# Fitting a minibinder to an HscB co-chaperone

How can one small protein cover a patch that is both greasy and charged? This site, on a gammaproteobacterial homolog of the co-chaperone HscB, sets methionines, leucines and a phenylalanine beside arginines and glutamates. A binder must bury the nonpolar side chains without stranding the charged ones.

Target sequence: MIDFDYFALFGVPPVFTQDLATLKARYLELQQTMHPDNFVNALAHERQLAISYAAAVNEAIKILSCPLQRAIYLLKIKGVDTESETDTQMPMAFLAEQMELREQLMDVSDESERITLENKINDAWQACEKGLTQTLDATPTDLPAARLWVRKMQFYARLREEVQLCLC

Starting binder: PSFSLDDALSLFLRAHPLFLRALVAYYAAAAAEEALDDDDDDEEAARFRRAREQHYEAIAELAYMMFQFLSYAMEYYDEEERRRRRR

In silico complex, binder last:
Amino acid sequence: MIDFDYFALFGVPPVFTQDLATLKARYLELQQTMHPDNFVNALAHERQLAISYAAAVNEAIKILSCPLQRAIYLLKIKGVDTESETDTQMPMAFLAEQMELREQLMDVSDESERITLENKINDAWQACEKGLTQTLDATPTDLPAARLWVRKMQFYARLREEVQLCLC
Amino acid sequence: PSFSLDDALSLFLRAHPLFLRALVAYYAAAAAEEALDDDDDDEEAARFRRAREQHYEAIAELAYMMFQFLSYAMEYYDEEERRRRRR
Repeated sequence: MIDFDYFALFGVPPVFTQDLATLKARYLELQQTMHPDNFVNALAHERQLAISYAAAVNEAIKILSCPLQRAIYLLKIKGVDTESETDTQMPMAFLAEQMELREQLMDVSDESERITLENKINDAWQACEKGLTQTLDATPTDLPAARLWVRKMQFYARLREEVQLCLC
Repeated sequence: PSFSLDDALSLFLRAHPLFLRALVAYYAAAAAEEALDDDDDDEEAARFRRAREQHYEAIAELAYMMFQFLSYAMEYYDEEERRRRRR
């Protein structure tokens, strides 16, 4: 599954900036070639290969469609691991900001406050996307800076999920 | 910007009640999940499972942040002790 280059599978360049409409069109094209009806007369081995390929295509669209997952994958194929360093030292100023955001999240009492906080978190998420574009799509690629943007984006991803649910 | 020992300890102490609330919420969601009948309401079970998983992730993140704040304070204290001994 992860042995495939998902960018190559979809016929797109291996860069961070991607057009979601293009990715979805490629996904639909690939799905048509892998429909089970095309394999009714195939040998059992050939059906197993088709199932494995279909799984890879479905995984690829999930990874490439999400900016965070796309960046993690792009770093991985460039030899940079972002997952085994959960204890990577983040800047103290960033962690202090995270504490303030989590305290604000705890204090949200109405929808107006929730939306205000959600917009703040989304702005930070978009700043991470811009940082990833500027580091991953640059020549030369700034892999250490990109790795830090991914780490920050992971923190904001959690806050985005929590702010959507905090009044429920 | 540089952080003082007091700043790091303050951040640690502010994180602790958030960690405890996430821990309580985790066990409340786990208890609610276990209290569900073995009926066919997969949607409700999945909802409590997702809530439990979210609280677990919050616990892990807050623990990481608390560890970083404490580690910073401990290294700051050790550096100040070395400076005092060299004088």

None of these binders has been made or assayed, so every structure and binding effect is a prediction. Each step alters the template, meaning the best design so far, and is compared with it.

## Step 1

Q: Binder Glu53, on helix 2, has no steady contact with the target. What does the charge reversal E53K do?

A: The rank is essentially unchanged, and the template stays. Lys53 finds no steady partner either, which probably explains why its charge matters little.

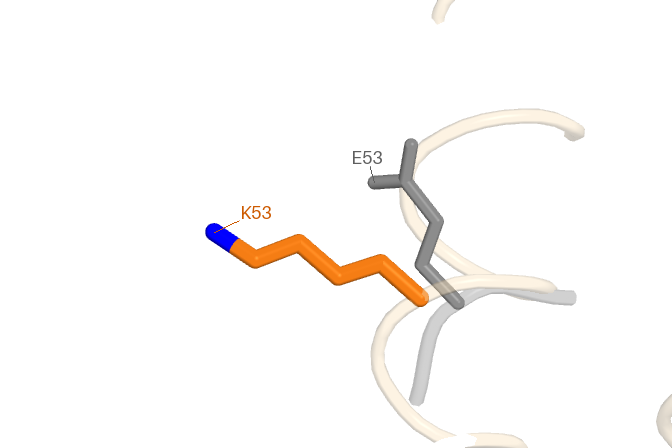
E53K, with the old side chain gray and the new one orange; target residues, blue in other close-ups, are too distant to appear. Throughout, dashed lines are the polar contacts of just the one model drawn; some don't hold up in repeat predictions, and the text doesn't count them.

## Step 2

Q: On binder helix 2, Gln68 rests against target Leu95, while Phe69 contacts Met92, Leu95 and Met99. How do Q68A and F69M fare together?

A: The pair ranks far lower and is dropped. Ala68 only grazes Leu95, and Met69 keeps the two methionines but loses the leucine. Uncovering target Leu95 may be the cost, though neither substitution can be blamed alone.

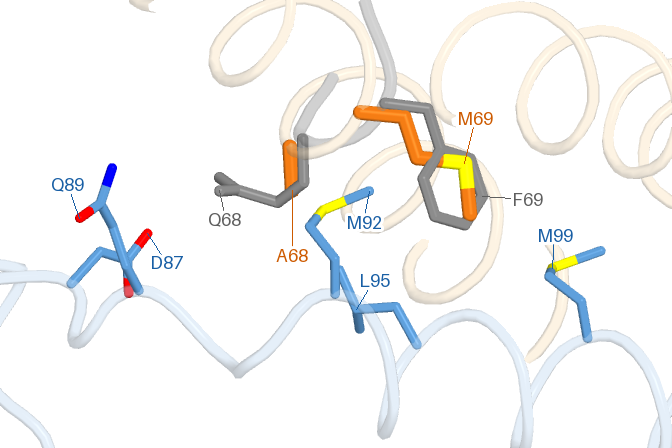
Q68A and F69M near target Met92, Leu95 and Met99.

## Step 3

Q: Binder Glu61, on helix 2, forms salt bridges with target Arg102 and Arg158 and lies against Phe155. What follows from E61D, which shortens it by one carbon?

A: The design is predicted to bind more tightly and becomes the template. Asp61 keeps the same partners, while binder Leu18 gains contact with target Glu103 and binder Leu62 with Arg102. A hydrogen bond and a packing contact are lost elsewhere. The shorter acid may hold the arginines with less flexibility and let the helices settle closer.

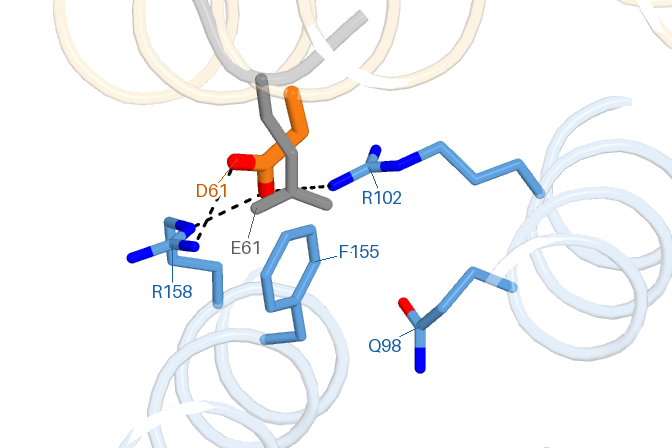
E61D among target Gln98, Arg102, Phe155 and Arg158.

## Step 4

Q: Binder Met65 lies against target Leu95, Gln98 and Met99, and Tyr72, farther along helix 2, against Met92. What is the effect of M65G with Y72L?

A: The predicted loss is large, so the template stands. Leu72 still reaches Met92, but Gly65 hardly meets Leu95, and binder Phe3, Leu11 and Leu18 each lose a contact. Glycine probably leaves a cavity and loosens the helix, although Leu72 may share the blame.

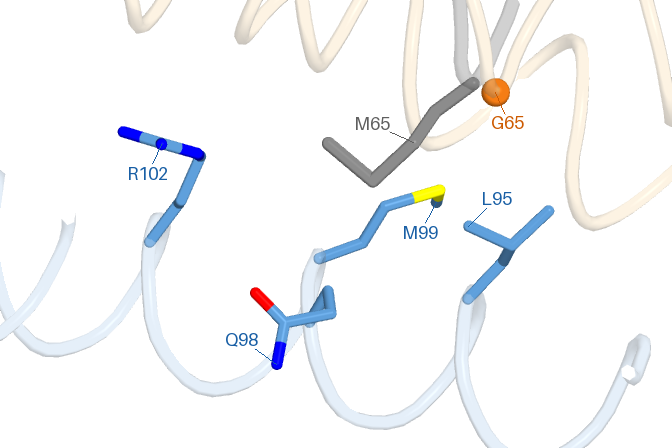
M65G beside target Leu95, Gln98, Met99 and Arg102.

## Step 5

Q: Phe3, in a binder loop, covers target Met92, Ala93 and Ala96, and binder Asp61 bridges the two arginines. How does F3V with D61E compare?

A: It ranks worse and is set aside. Val3 reaches only Met92, while Glu61 keeps both salt bridges. The reversal alone undoes the gain of step 3, so the cost of the smaller valine is uncertain.

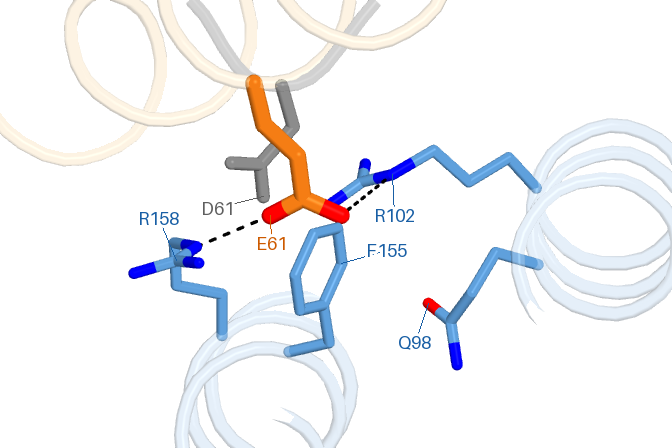
D61E with target Arg102, Phe155 and Arg158.

## Step 6

Q: Binder Met65 and Phe69 both touch target Leu95 and Met99. What happens with M65N and F69W?

A: This variant ranks far worse and is discarded. The complex cannot be modelled with confidence, so its contacts are unknown. Polar asparagine may suit this greasy patch poorly, and tryptophan may be too bulky, but both explanations are conjecture.

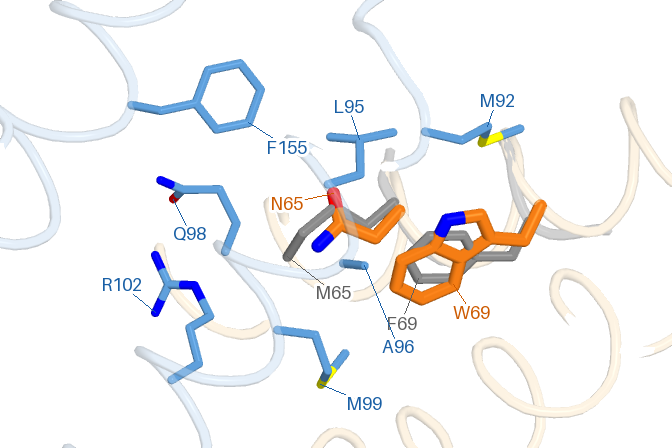
M65N and F69W near target Met92, Leu95, Gln98 and Met99.

## Step 7

Q: Binder Leu11, on helix 1, sits against target Ala96 and Met99. Does switching to its isomer, L11I, matter?

A: The substitution is predicted to be harmful and is not kept. Ile11 touches the same residues, but binder Phe69 trades target Met99 for Ala96. Branching next to the backbone may disturb the neighboring packing.

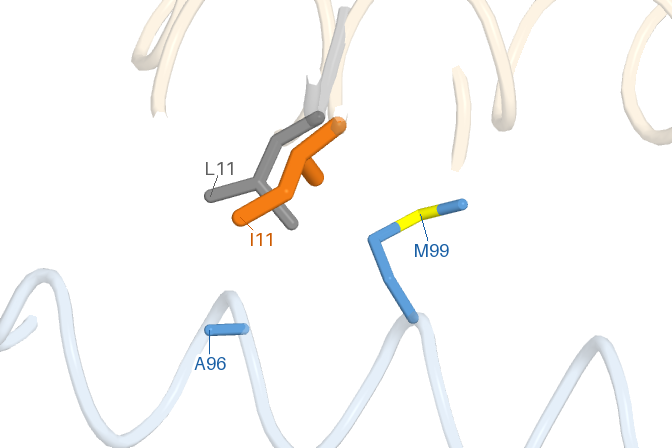
L11I against target Ala96 and Met99.

## Step 8

Q: Binder Leu11 meets target Ala96 and Met99, and Arg21, also on helix 1, leans on Met106. What do L11F and R21Q bring?

A: The rank hardly moves, and the template remains. Both new residues keep the old partners, though binder Phe3 loses target Ala93 and Ala96. Position 11 seems to have room for a ring, suggesting that isoleucine's problem is shape rather than size.

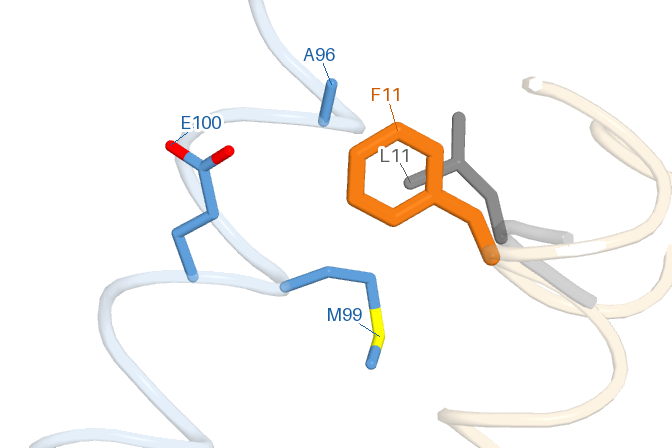
L11F near target Ala96, Met99 and Glu100.

## Step 9

Q: On helix 1, binder Leu18 spans target Met99, Arg102, Glu103 and Met106, and Arg21 also touches Met106. How do L18I and R21N fare?

A: The pair is predicted to be harmless but no improvement, and is not adopted. Ile18 gives up only Met99, and Asn21 still meets Met106. Other binder residues cover Met99, which may soften that loss.

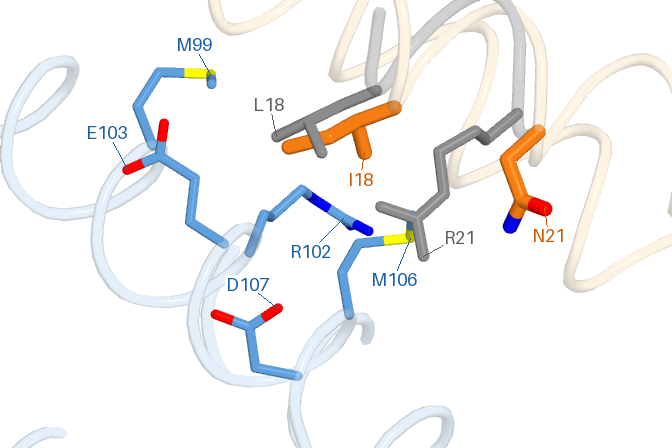
L18I and R21N along target Met99, Arg102, Glu103 and Met106.

## Step 10

Q: Binder Phe3 covers target Met92, Ala93 and Ala96, whereas Leu70 on helix 2 has no steady partner. What comes of F3Y and L70I?

A: The design ranks about level with the template, which is retained. Tyr3 covers the same residues, and Ile70 stays out of the interface. The ring apparently does the same job with or without a hydroxyl.

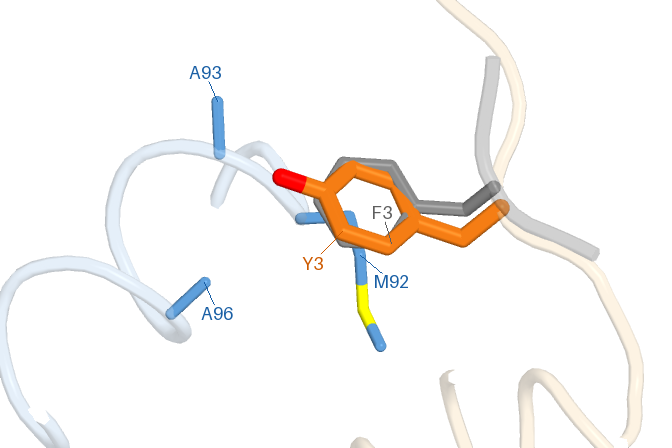
F3Y over target Met92, Ala93 and Ala96.

## Step 11

Q: Binder Arg50, on helix 2, forms a salt bridge with target Glu161. What does R50N do?

A: Predicted binding is about the same, and Arg50 stays. Asn50 makes no lasting target contact. A salt bridge at the rim competes with water, so this one may be worth little.

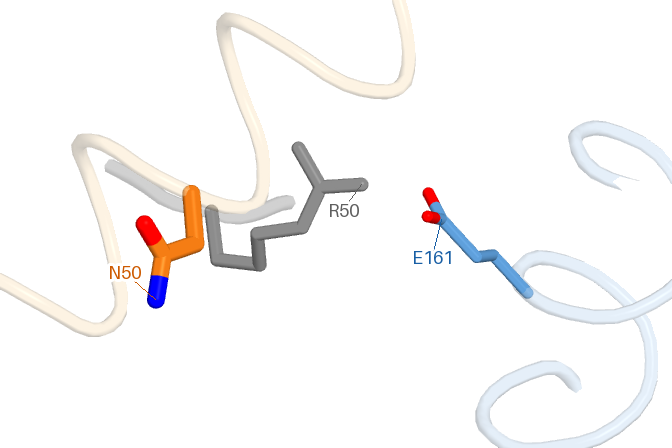
R50N near target Glu161.

## Step 12

Q: Binder Gln54, on helix 2, hydrogen-bonds to the backbone of target Glu161 and touches Glu162. Binder Phe69 contacts Met92, Leu95 and Met99. How do Q54V and F69Y compare?

A: They bring a predicted gain, and both enter the template. Val54 nestles against Glu161, Glu162 and Leu165. Tyr69 loses Met99 but keeps Met92 and Leu95, adding a hydrogen bond to the Leu95 backbone. Binder Arg50 also bonds to target Gln164. Either the new nonpolar packing or the anchored tyrosine could be responsible.

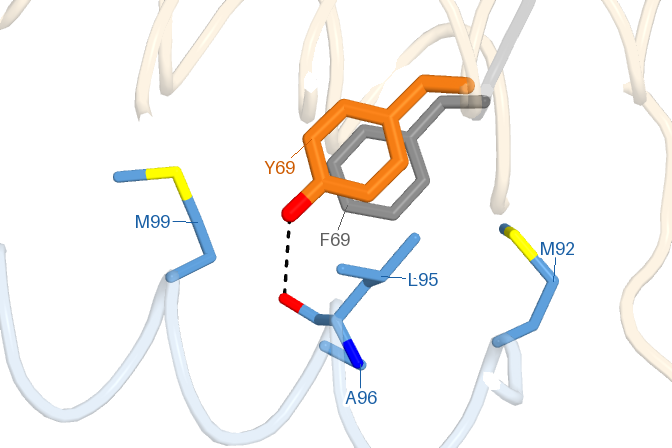
F69Y beside target Met92, Leu95, Ala96 and Met99.

## Step 13

Q: Binder Ala22, on helix 1, has no steady target contact. Binder Tyr64, on helix 2, lies against target Met90 and Phe155 and hydrogen-bonds to the backbone at Thr88 and Met90. What do A22H and Y64F do?

A: The pair ranks higher and is carried forward. His22 reaches target Met106 and hydrogen-bonds to Glu162. Phe64 keeps its packing but gives up the hydrogen bonds. Binder Gln68 now bonds to the Met90 backbone, and both it and Tyr72 touch target Gln89. The benefit may come from histidine's reach, a resettled target loop, or both.

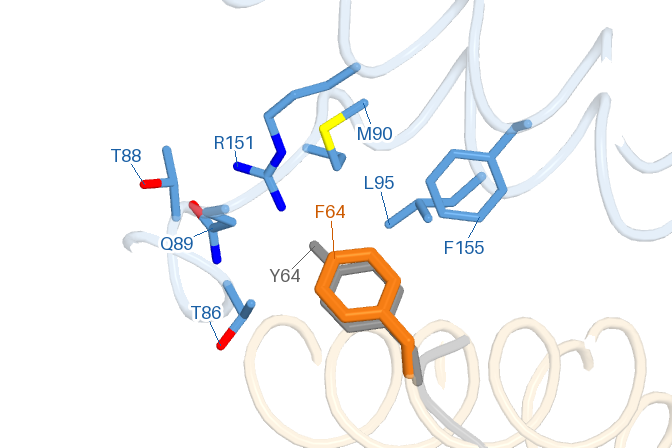
Y64F near target Thr88, Gln89, Met90 and Phe155.

## Step 14

Q: Binder Gln68 and Tyr72 both touch target Gln89 and Leu95 and hydrogen-bond to the Met90 backbone. Tyr72 also contacts Met92 and bonds to its backbone. What is the result of Q68L with Y72W?

A: The design is predicted to bind more weakly, so the template holds. Leu68 meets target Thr88 and Leu95, and Trp72 meets Pro91, Met92 and Leu95. Their backbone hydrogen bonds vanish, as does the bond from binder Glu75 to target Gln89. Nonpolar contact seems a poor replacement for polar partners along this loop.

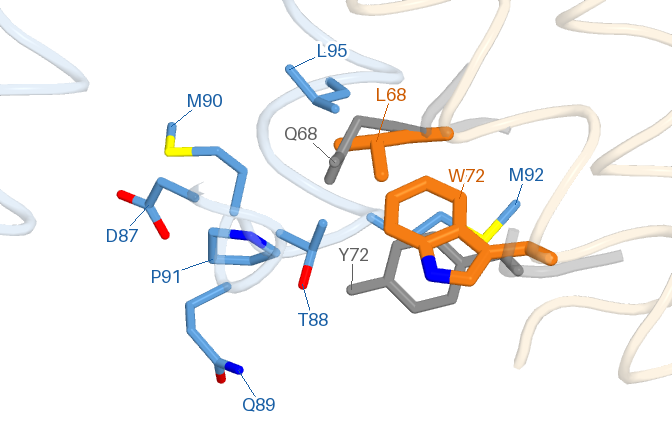
Q68L and Y72W along target Thr88 to Met92, with Leu95.

## Step 15

Q: Binder Arg21 rests on target Met106. What does R21K change?

A: The rank is much the same, and the template is kept. Lys21 also rests on Met106. Given the glutamine and asparagine variants, this contact appears to need neither a particular length nor a charge.

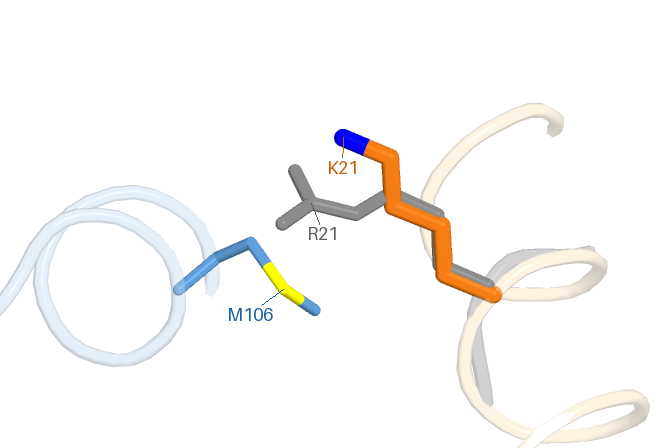
R21K next to target Met106.

## Step 16

Q: Binder Ala58, on helix 2, just brushes target Arg102 and Glu162. Binder Tyr72 touches Gln89, Met92 and Leu95 and bonds to the target backbone. How do A58E and Y72K fare?

A: They rank lower and are not kept. Glu58 gains a salt bridge with Arg102 but sits close to the like-charged Glu162. Lys72 retains only its packing against Met92, and binder Gln68 and Glu75 lose their contacts with target Gln89. Repulsion, a weaker hold on the loop, or both could explain the predicted loss.

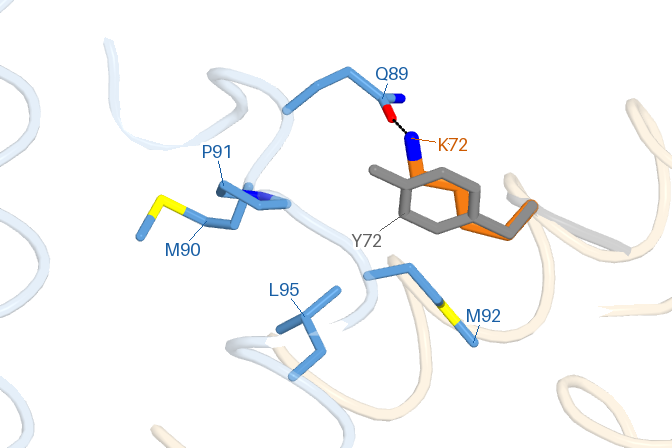
Y72K near target Gln89, Met90, Met92 and Leu95.

## What this target wants

The best design is the template from step 13, carrying A22H, Q54V, E61D, Y64F and F69Y. It ranks far higher than the starting binder, and its interface is modelled with confidence.

Final binder: PSFSLDDALSLFLRAHPLFLRHLVAYYAAAAAEEALDDDDDDEEAARFRRAREVHYEAIADLAFMMFQYLSYAMEYYDEEERRRRRR

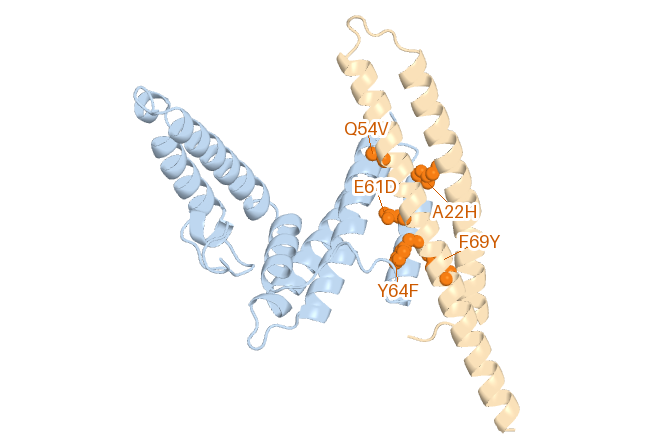
The final complex, with the target pale blue, the binder pale orange and the side chains that differ from the start as orange spheres.

The predictions favor nonpolar cover for target Met92, Leu95, Ala96 and Met99: an aromatic ring at binder position 3, leucine or phenylalanine at 11, methionine at 65 and tyrosine at 69. Between target Arg102 and Arg158, they prefer aspartate to glutamate at binder position 61, the only gain traced to a single substitution.

Along the target loop, they favor binder Phe64 for packing, with Gln68 and Tyr72 hydrogen-bonding to the backbone. Near target Glu162, binder Val54 and His22 are favored, though each is tested only in a pair. Binder positions 21, 50, 53 and 70 appear tolerant of the changes tried.

The predictions argue against isoleucine at binder position 11. With less certainty, because these substitutions come in pairs, they also discourage shrinking 65 or 68, placing methionine or tryptophan at 69, replacing Tyr72, or putting an acid at 58 beside target Glu162.